The target is a YbgC/FadM family acyl-CoA thioesterase from Polyangiaceae: MAAPDQKQPPPAHLTSRMTLSVRFCETDLMGIVHHANYLTYFEAGRVDWLHRRGISYEKWVEMGIHLPVVEAKLRYRKAARFDETLVVETTCAEVSRVTVRFSYRIVRGADVICEGETLLACVGNELAPKRLPPEIAAVFRSPETV

The starting antibody Fv, numbered sequentially along each chain (H: for heavy, L: for light, no prefix for the target), is: VH: QVQLQESGPGLVKPSETLSLTCTVSGFSIRGYLLHWVRQAPGKGLEWLGVINYKGETLYNTPFTSRLTISVDTSKNQFSLKLSSVTAADTAVYYCARQWPLAFDHWGQGTLVTVSS VL: EIVLTQSPDFQSVTPKEKVTITCRASQSVDVFLHWYQQKPDQSPKLLIKHASILQSGIPSRFSGSGSGTDFTLTINSLEAEDAATYYCQQSESRLLTFGQGTKLEIK

Modelled complex:
Amino acid sequence: MAAPDQKQPPPAHLTSRMTLSVRFCETDLMGIVHHANYLTYFEAGRVDWLHRRGISYEKWVEMGIHLPVVEAKLRYRKAARFDETLVVETTCAEVSRVTVRFSYRIVRGADVICEGETLLACVGNELAPKRLPPEIAAVFRSPETV
Amino acid sequence: QVQLQESGPGLVKPSETLSLTCTVSGFSIRGYLLHWVRQAPGKGLEWLGVINYKGETLYNTPFTSRLTISVDTSKNQFSLKLSSVTAADTAVYYCARQWPLAFDHWGQGTLVTVSS
Amino acid sequence: EIVLTQSPDFQSVTPKEKVTITCRASQSVDVFLHWYQQKPDQSPKLLIKHASILQSGIPSRFSGSGSGTDFTLTINSLEAEDAATYYCQQSESRLLTFGQGTKLEIK
């Protein structure tokens, strides 16, 4: 009998934090951040998460490894407005041989603005499934270095 | 060929600033974390600090007041300055590349002697 | 600060023997433990990364094992060229640390 697959809370060292200011172009006619722009905040947080561990998008391309988002889930808690300072808390929640799941909390001070997850699939240059190399998979379980 | 090479003065007087440059070839510093490690004669390895291509750093605790690591992406170089040196700072200084999590390439090291 | 303690500090060994070097961490480092070889007057060279993954170009007589706090570097059938000092290093903490080193000499 195989051990059950249970979602475990990730260790705290798997979280990185990035600060941003809401730009005017990110808001809608209601004066609040358009719901779709939270996905770009998640992406910025994910890129920052990788950079702090020494991974750049350029290096991914050189290795023929691509991690397209295949699922995204968002929950909007409170509105954010132009020129507000937000913190994107990005966590690697799960890594498998072929997928990576990130979770996100966007906060303004003590207020939770938005929460979400993205599931990314590992593919090669031809978009066929590809296993994460073990040494790269280990990065997704490591602390930020910077 | 991936190569890192340390350069700088081999003799530094006490109380002065030790200054070294690491010149890299065969890779762009934009894709890696870059480290300084030192080794006093007959002693073990001591990690000093790390920098990324954006200039973000982390320094080992004993060195936070004296150490500055900087990067020049246009020259594919990063550098170390250690101020107020004493004889205890006499060591071989290495630059090293981290990929993904281990130091996979090291410079050949340069001996810096702190003496009057 | 995570302290890495290697054992033994020094070992005199005969060629073709199996050699085991240990590294104990003061707290769990998961698998984020790496091994380096340093020959006299040379730079360190990466042998084993992530506890057990052999670095490209390193002979298969080298292997690593362990997780958490207890790690082992093994050299099967020691060769004369393996006389060196061996260091473990952890990257679980942002503040990286090395073990004190294990010196191997050939009898």

Every structure and change in binding described here comes from a prediction model and its scoring, with nothing measured at the bench.

What does H:Leu101Tyr do in CDR-H3? It is predicted to weaken binding. The leucine rests against Ala138, Val139 and Ser142, where a target helix runs into the terminal loop. Tyrosine may be too bulky for that spot, though the variant cannot be placed reliably enough to tell. Leucine stays.

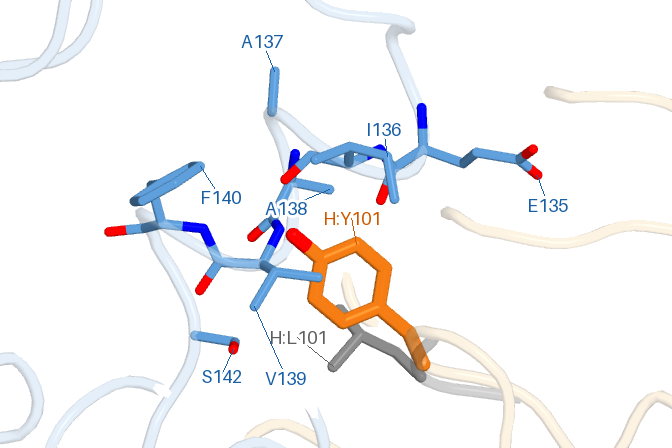
H:Leu101Tyr is overlaid on the earlier pose near Ala138, Val139 and Ser142, with the old side chain gray, the new one orange and target residues blue. These views use one predicted model apiece and draw its polar contacts as dashes; some don't hold up in repeat predictions, and the text doesn't count them.

How do H:Leu101Thr, L:Phe32Tyr and L:Arg94Asn fare together? The combination is inferior by the score and is dropped. It makes both side chains facing Ala138 and Ser142 more polar, and removes the arginine that forms a salt bridge with Glu144. Any of these could hurt, and there is no dependable pose to consult.

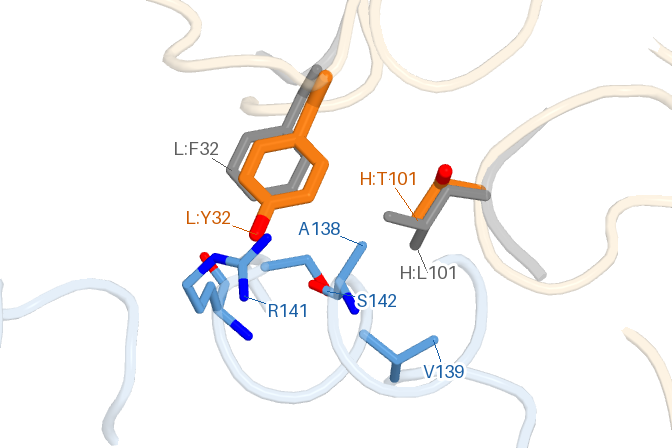
L:Phe32Tyr and H:Leu101Thr are superimposed on the earlier pose beside Ala138, Val139, Arg141 and Ser142.

What about H:Trp99Ile, H:Pro100Arg and L:His50Arg? Predicted binding weakens, so the starting design stands. The tryptophan lies across Ile55, Lys59, Met63 and Ile136, while the proline and histidine sit against the helix around Glu135. Arginines might seem suited to that glutamate, but crowding or the loss of the broad indole ring could outweigh any attraction. How this variant docks is uncertain.

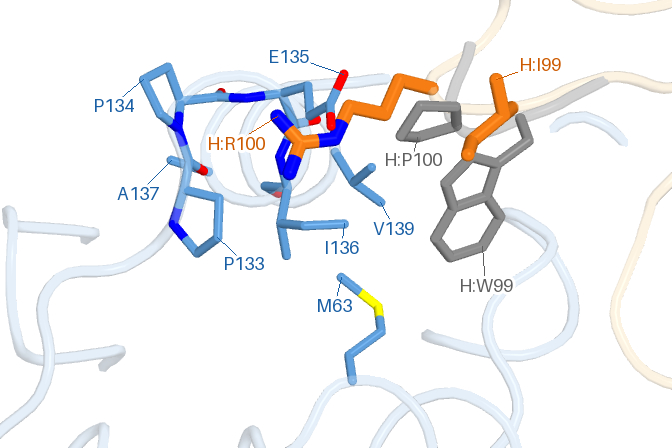
H:Trp99Ile and H:Pro100Arg are laid onto the earlier pose near Met63, Glu135, Ile136 and Val139.

Does L:Ser91Gly make a difference? The score is essentially unchanged. This CDR-L3 serine only grazes Pro143, as does the glycine, suggesting that its hydroxyl adds little to the interface. Serine is retained.

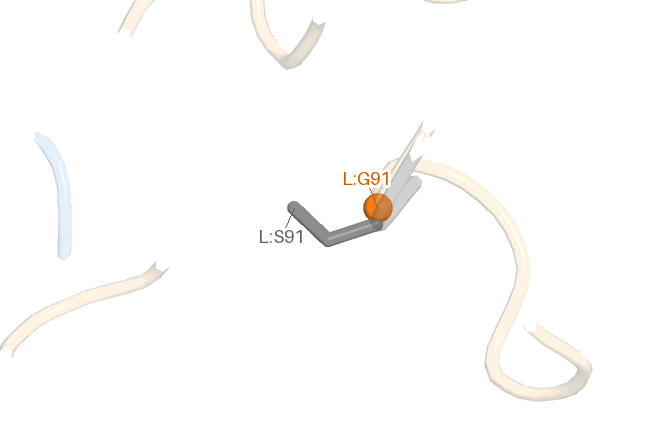
L:Ser91Gly is shown with no target residue close enough to draw.

Where do H:Val50Tyr, L:Phe32Asn and L:Arg94Tyr lead? By the score, the result is inferior, and none is kept. H:Val50 nestles against Thr145 and Val146, where a tyrosine may not fit. The other replacements remove the ring lying on Ala138, Arg141 and Ser142 and the charge paired with Glu144. No trustworthy pose emerges, and the blame cannot be divided.

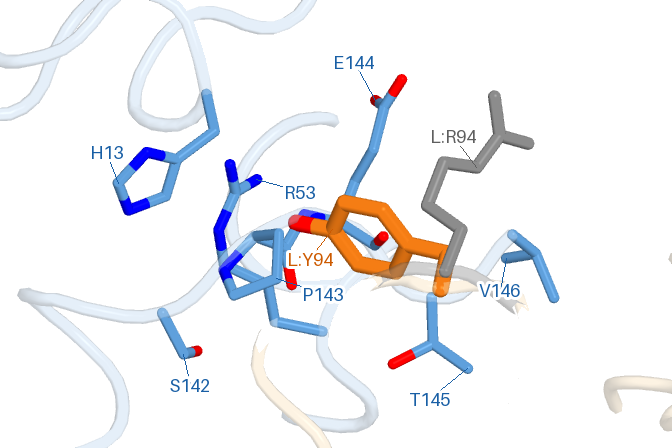
L:Arg94Tyr is overlaid on the earlier pose near Pro143, Glu144, Thr145 and Val146.

What happens with L:Phe32Ile? This CDR-L1 replacement is predicted to strengthen binding and joins the best design so far. The contacts do not readily explain why: phenylalanine covers Ala138, Arg141 and Ser142, whereas isoleucine merely brushes Ala138. Elsewhere, L:Arg94 gains packing against Pro143 and H:Glu56 against Val146, although that glutamate also nears the like-charged Asp48 and L:His50 leaves Ala138. A small resettling of the interface may be responsible.

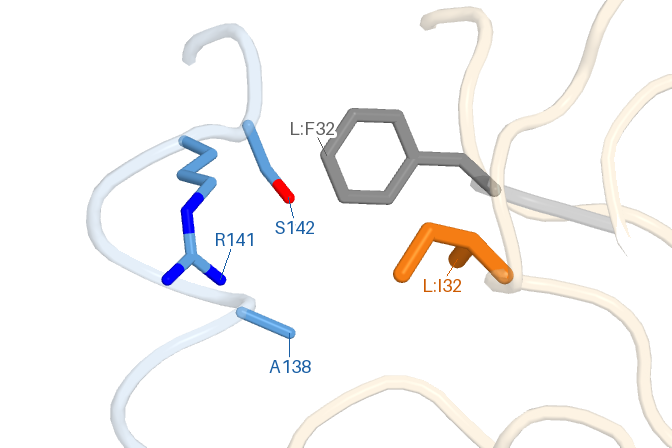
L:Phe32Ile appears beside Ala138, Arg141 and Ser142.

How does L:Glu92Tyr compare? It comes out about level and is not adopted in this round. Both side chains only skim Pro143, so the ring finds little to lean on. A potentially repulsive approach of H:Glu56 to Asp48 disappears, but so does the packing of H:Leu33 against Arg53 and H:Tyr53 against His51.

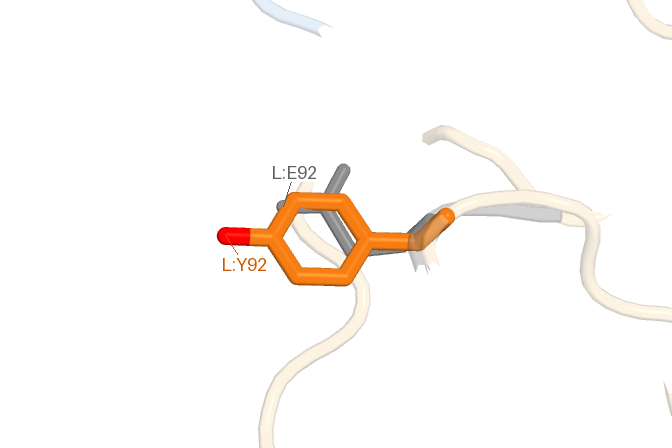
L:Glu92Tyr is shown without target residues, none being near enough to draw.

What does H:Leu101Thr do by itself? It is predicted to weaken binding sharply and is rejected. In the best design so far, leucine meets the nonpolar Ala138 and Val139. The variant has no reliable pose, but the shorter, more polar threonine probably covers that patch poorly. This replacement may also have contributed to the loss in the second round.

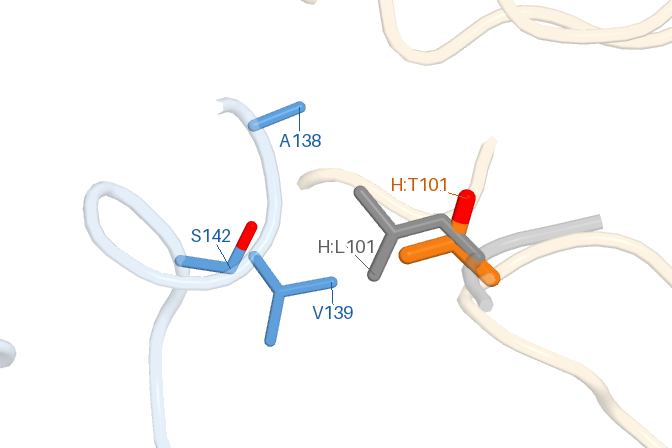
H:Leu101Thr is drawn with Ala138, Val139 and Ser142.

And H:Pro100Leu, one position over? It is superior by the score and is carried forward. Proline at this stage touches Glu135 and Ile136; leucine keeps both and also reaches Val139, although H:Trp99 loses touch with Ile136. A longer nonpolar side chain plausibly fits this helix face better, and freeing the backbone from proline's ring may help too.

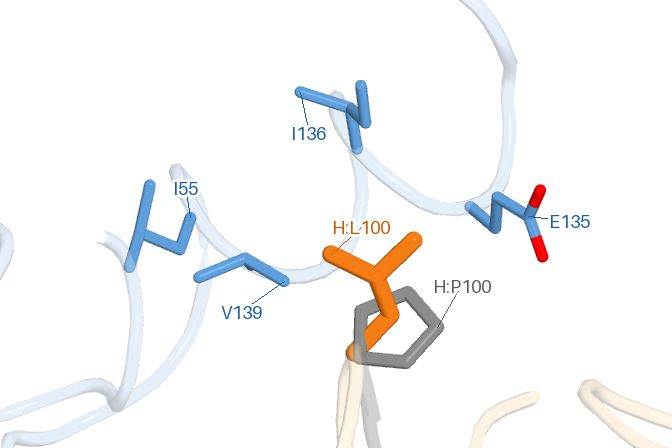
H:Pro100Leu is seen among Ile55, Glu135, Ile136 and Val139.

What comes of combining H:Val50Phe, H:Thr57Tyr and H:Leu100Asn? The variant is far inferior by the score and is set aside. Asparagine puts a polar amide where leucine meets Ile136 and Val139. Meanwhile, large rings replace a valine lying against Thr145 and Val146 and a threonine that hardly reaches Val146. Lost nonpolar contact and crowding are both plausible, but the complex cannot be modelled with confidence.

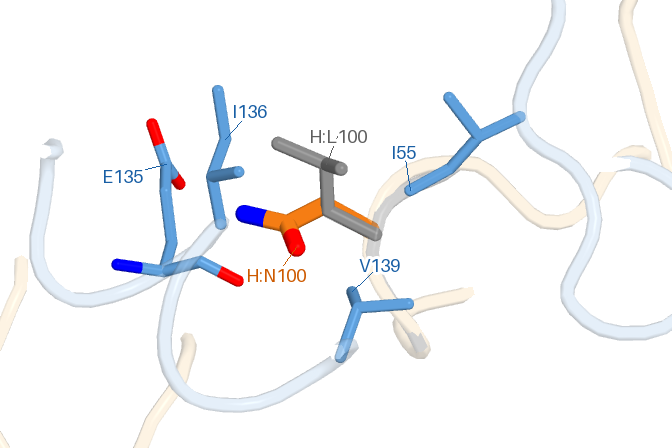
H:Leu100Asn is superimposed on the earlier pose near Ile55, Glu135, Ile136 and Val139.

How does the design respond to H:Gly31Asp, L:Ile32Phe and L:Glu92Tyr? Together they are predicted to strengthen binding, and all enter the best design so far. Where glycine made only glancing contact, the CDR-H1 aspartate hydrogen-bonds to Ser56 and lies against Lys59, despite the nearby negative charge of Glu58. The restored phenylalanine again covers Ala138, Arg141 and Ser142, and the tyrosine now settles against His13 and Pro143.

Elsewhere, H:Gln98 gains a hydrogen bond to Thr145, L:Asp30 a salt bridge to Arg141 and H:Trp99 a contact with Trp60, while some packing on Val139 and Val146 is lost. No single replacement can take the credit. Earlier, the tyrosine alone was neutral and isoleucine outscored the phenylalanine, so their value may depend on their neighbors.

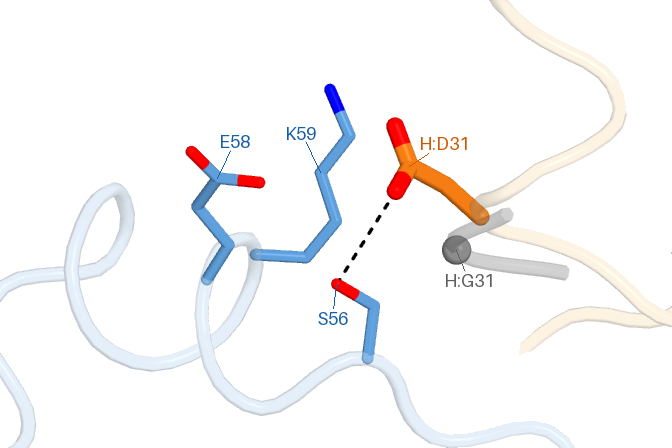
H:Gly31Asp is shown with Ser56, Glu58 and Lys59.

What is the effect of L:Arg94Ile? Predicted binding becomes much weaker, so arginine remains. It lies along Glu144, pairs with its charge and hydrogen-bonds to the backbone of Val146. Isoleucine's side chain can form neither polar link and only grazes Glu144 and Thr145. Packing also lapses at Ile55, Glu135 and Pro143, suggesting that the arginine steadies the wider interface.

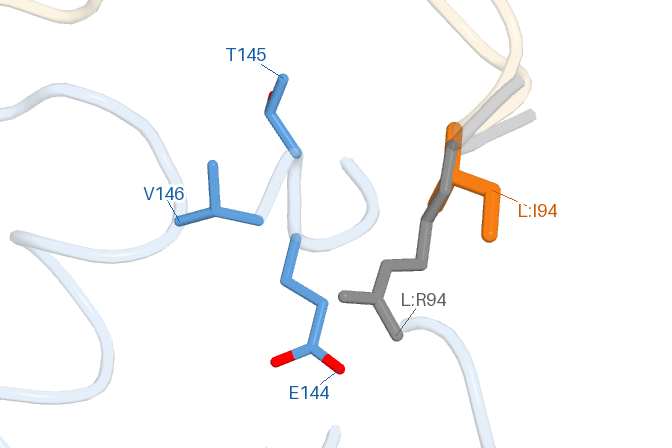
L:Arg94Ile appears next to Glu144, Thr145 and Val146.

Does H:Arg30Tyr shift the prediction? The score holds about steady, and arginine is kept. Neither side chain makes a lasting contact with the target, which probably explains why such different chemistry is tolerated here.

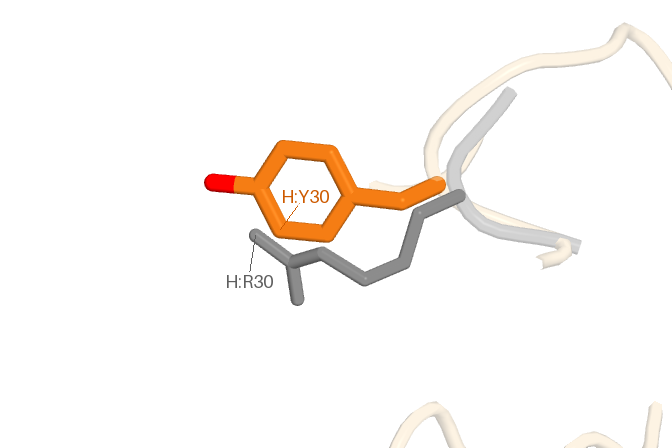
H:Arg30Tyr is pictured with no target residue within drawing range.

What about H:Asp31Pro next door? By the score it is greatly inferior, and aspartate stays. Proline still touches Lys59 but gives up the hydrogen bond to Ser56. The bond from H:Gln98 to Thr145 also goes, along with light-chain packing at Glu135 and Pro143. The missing polar group may be the cause, though proline could also distort the loop.

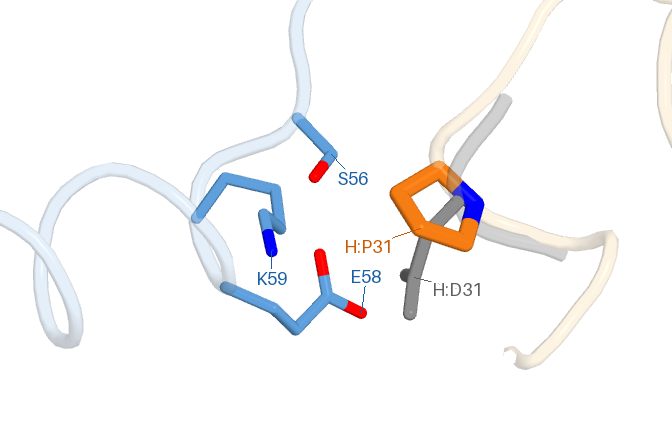
H:Asp31Pro is drawn beside Ser56, Glu58 and Lys59.

How does H:Leu101Gly fare? It is predicted to weaken binding substantially and is discarded. Leucine now rests on Val139 and Ser142, whereas glycine holds no steady contact. H:Leu100 and L:Phe32 pick up Val139 and H:Tyr32 hydrogen-bonds to Lys59, but other contacts with Ile55, Ala138 and Thr145 are lost. The neighbors apparently cannot make up for the missing side chain.

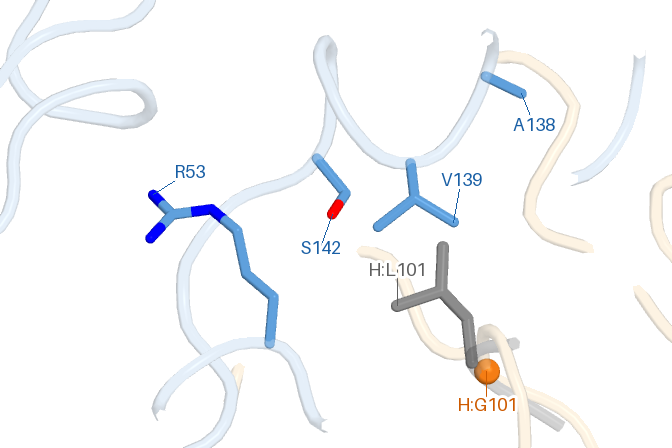
H:Leu101Gly is shown with Arg53, Ala138, Val139 and Ser142.

The best design overall carries H:Gly31Asp, H:Pro100Leu and L:Glu92Tyr. It is far superior to the start by the score, with a confidently predicted interface. Its sequence is: VH: QVQLQESGPGLVKPSETLSLTCTVSGFSIRDYLLHWVRQAPGKGLEWLGVINYKGETLYNTPFTSRLTISVDTSKNQFSLKLSSVTAADTAVYYCARQWLLAFDHWGQGTLVTVSS VL: EIVLTQSPDFQSVTPKEKVTITCRASQSVDVFLHWYQQKPDQSPKLLIKHASILQSGIPSRFSGSGSGTDFTLTINSLEAEDAATYYCQQSYSRLLTFGQGTKLEIK

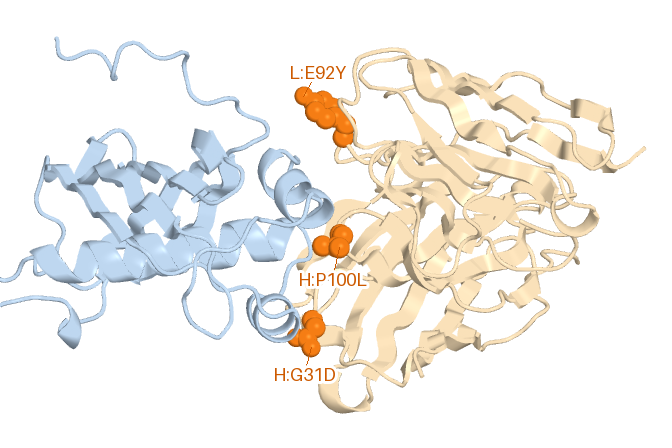
The final complex shows the target in pale blue and the binder in pale orange, with side chains that differ from the start as orange spheres.

For this target, the predictions favor nonpolar CDR-H3 side chains against the helix from Glu135 to Val139. Leucine is preferred to proline at H:100, and to tyrosine, threonine and glycine at H:101, suggesting that both size and hydrophobicity matter. H:Trp99 covers Ile55, Lys59 and Trp60, while H:Leu33 and H:Val50 meet Thr145 and Val146, though none of these binder residues was varied alone.

Around that core, the predictions favor matched polar partners, above all L:Arg94 for Glu144 and the Val146 backbone, and H:Asp31 for Ser56. Modelled salt bridges also join L:Lys49 to Glu135, L:Asp30 to Arg141 and H:Glu56 to Arg52. Rings at L:32 and L:92 fit the final design, but neither shows an advantage by itself. The replacements to avoid, by the score, are a small or polar residue at H:101, an aliphatic one such as isoleucine at L:94, and proline at H:31.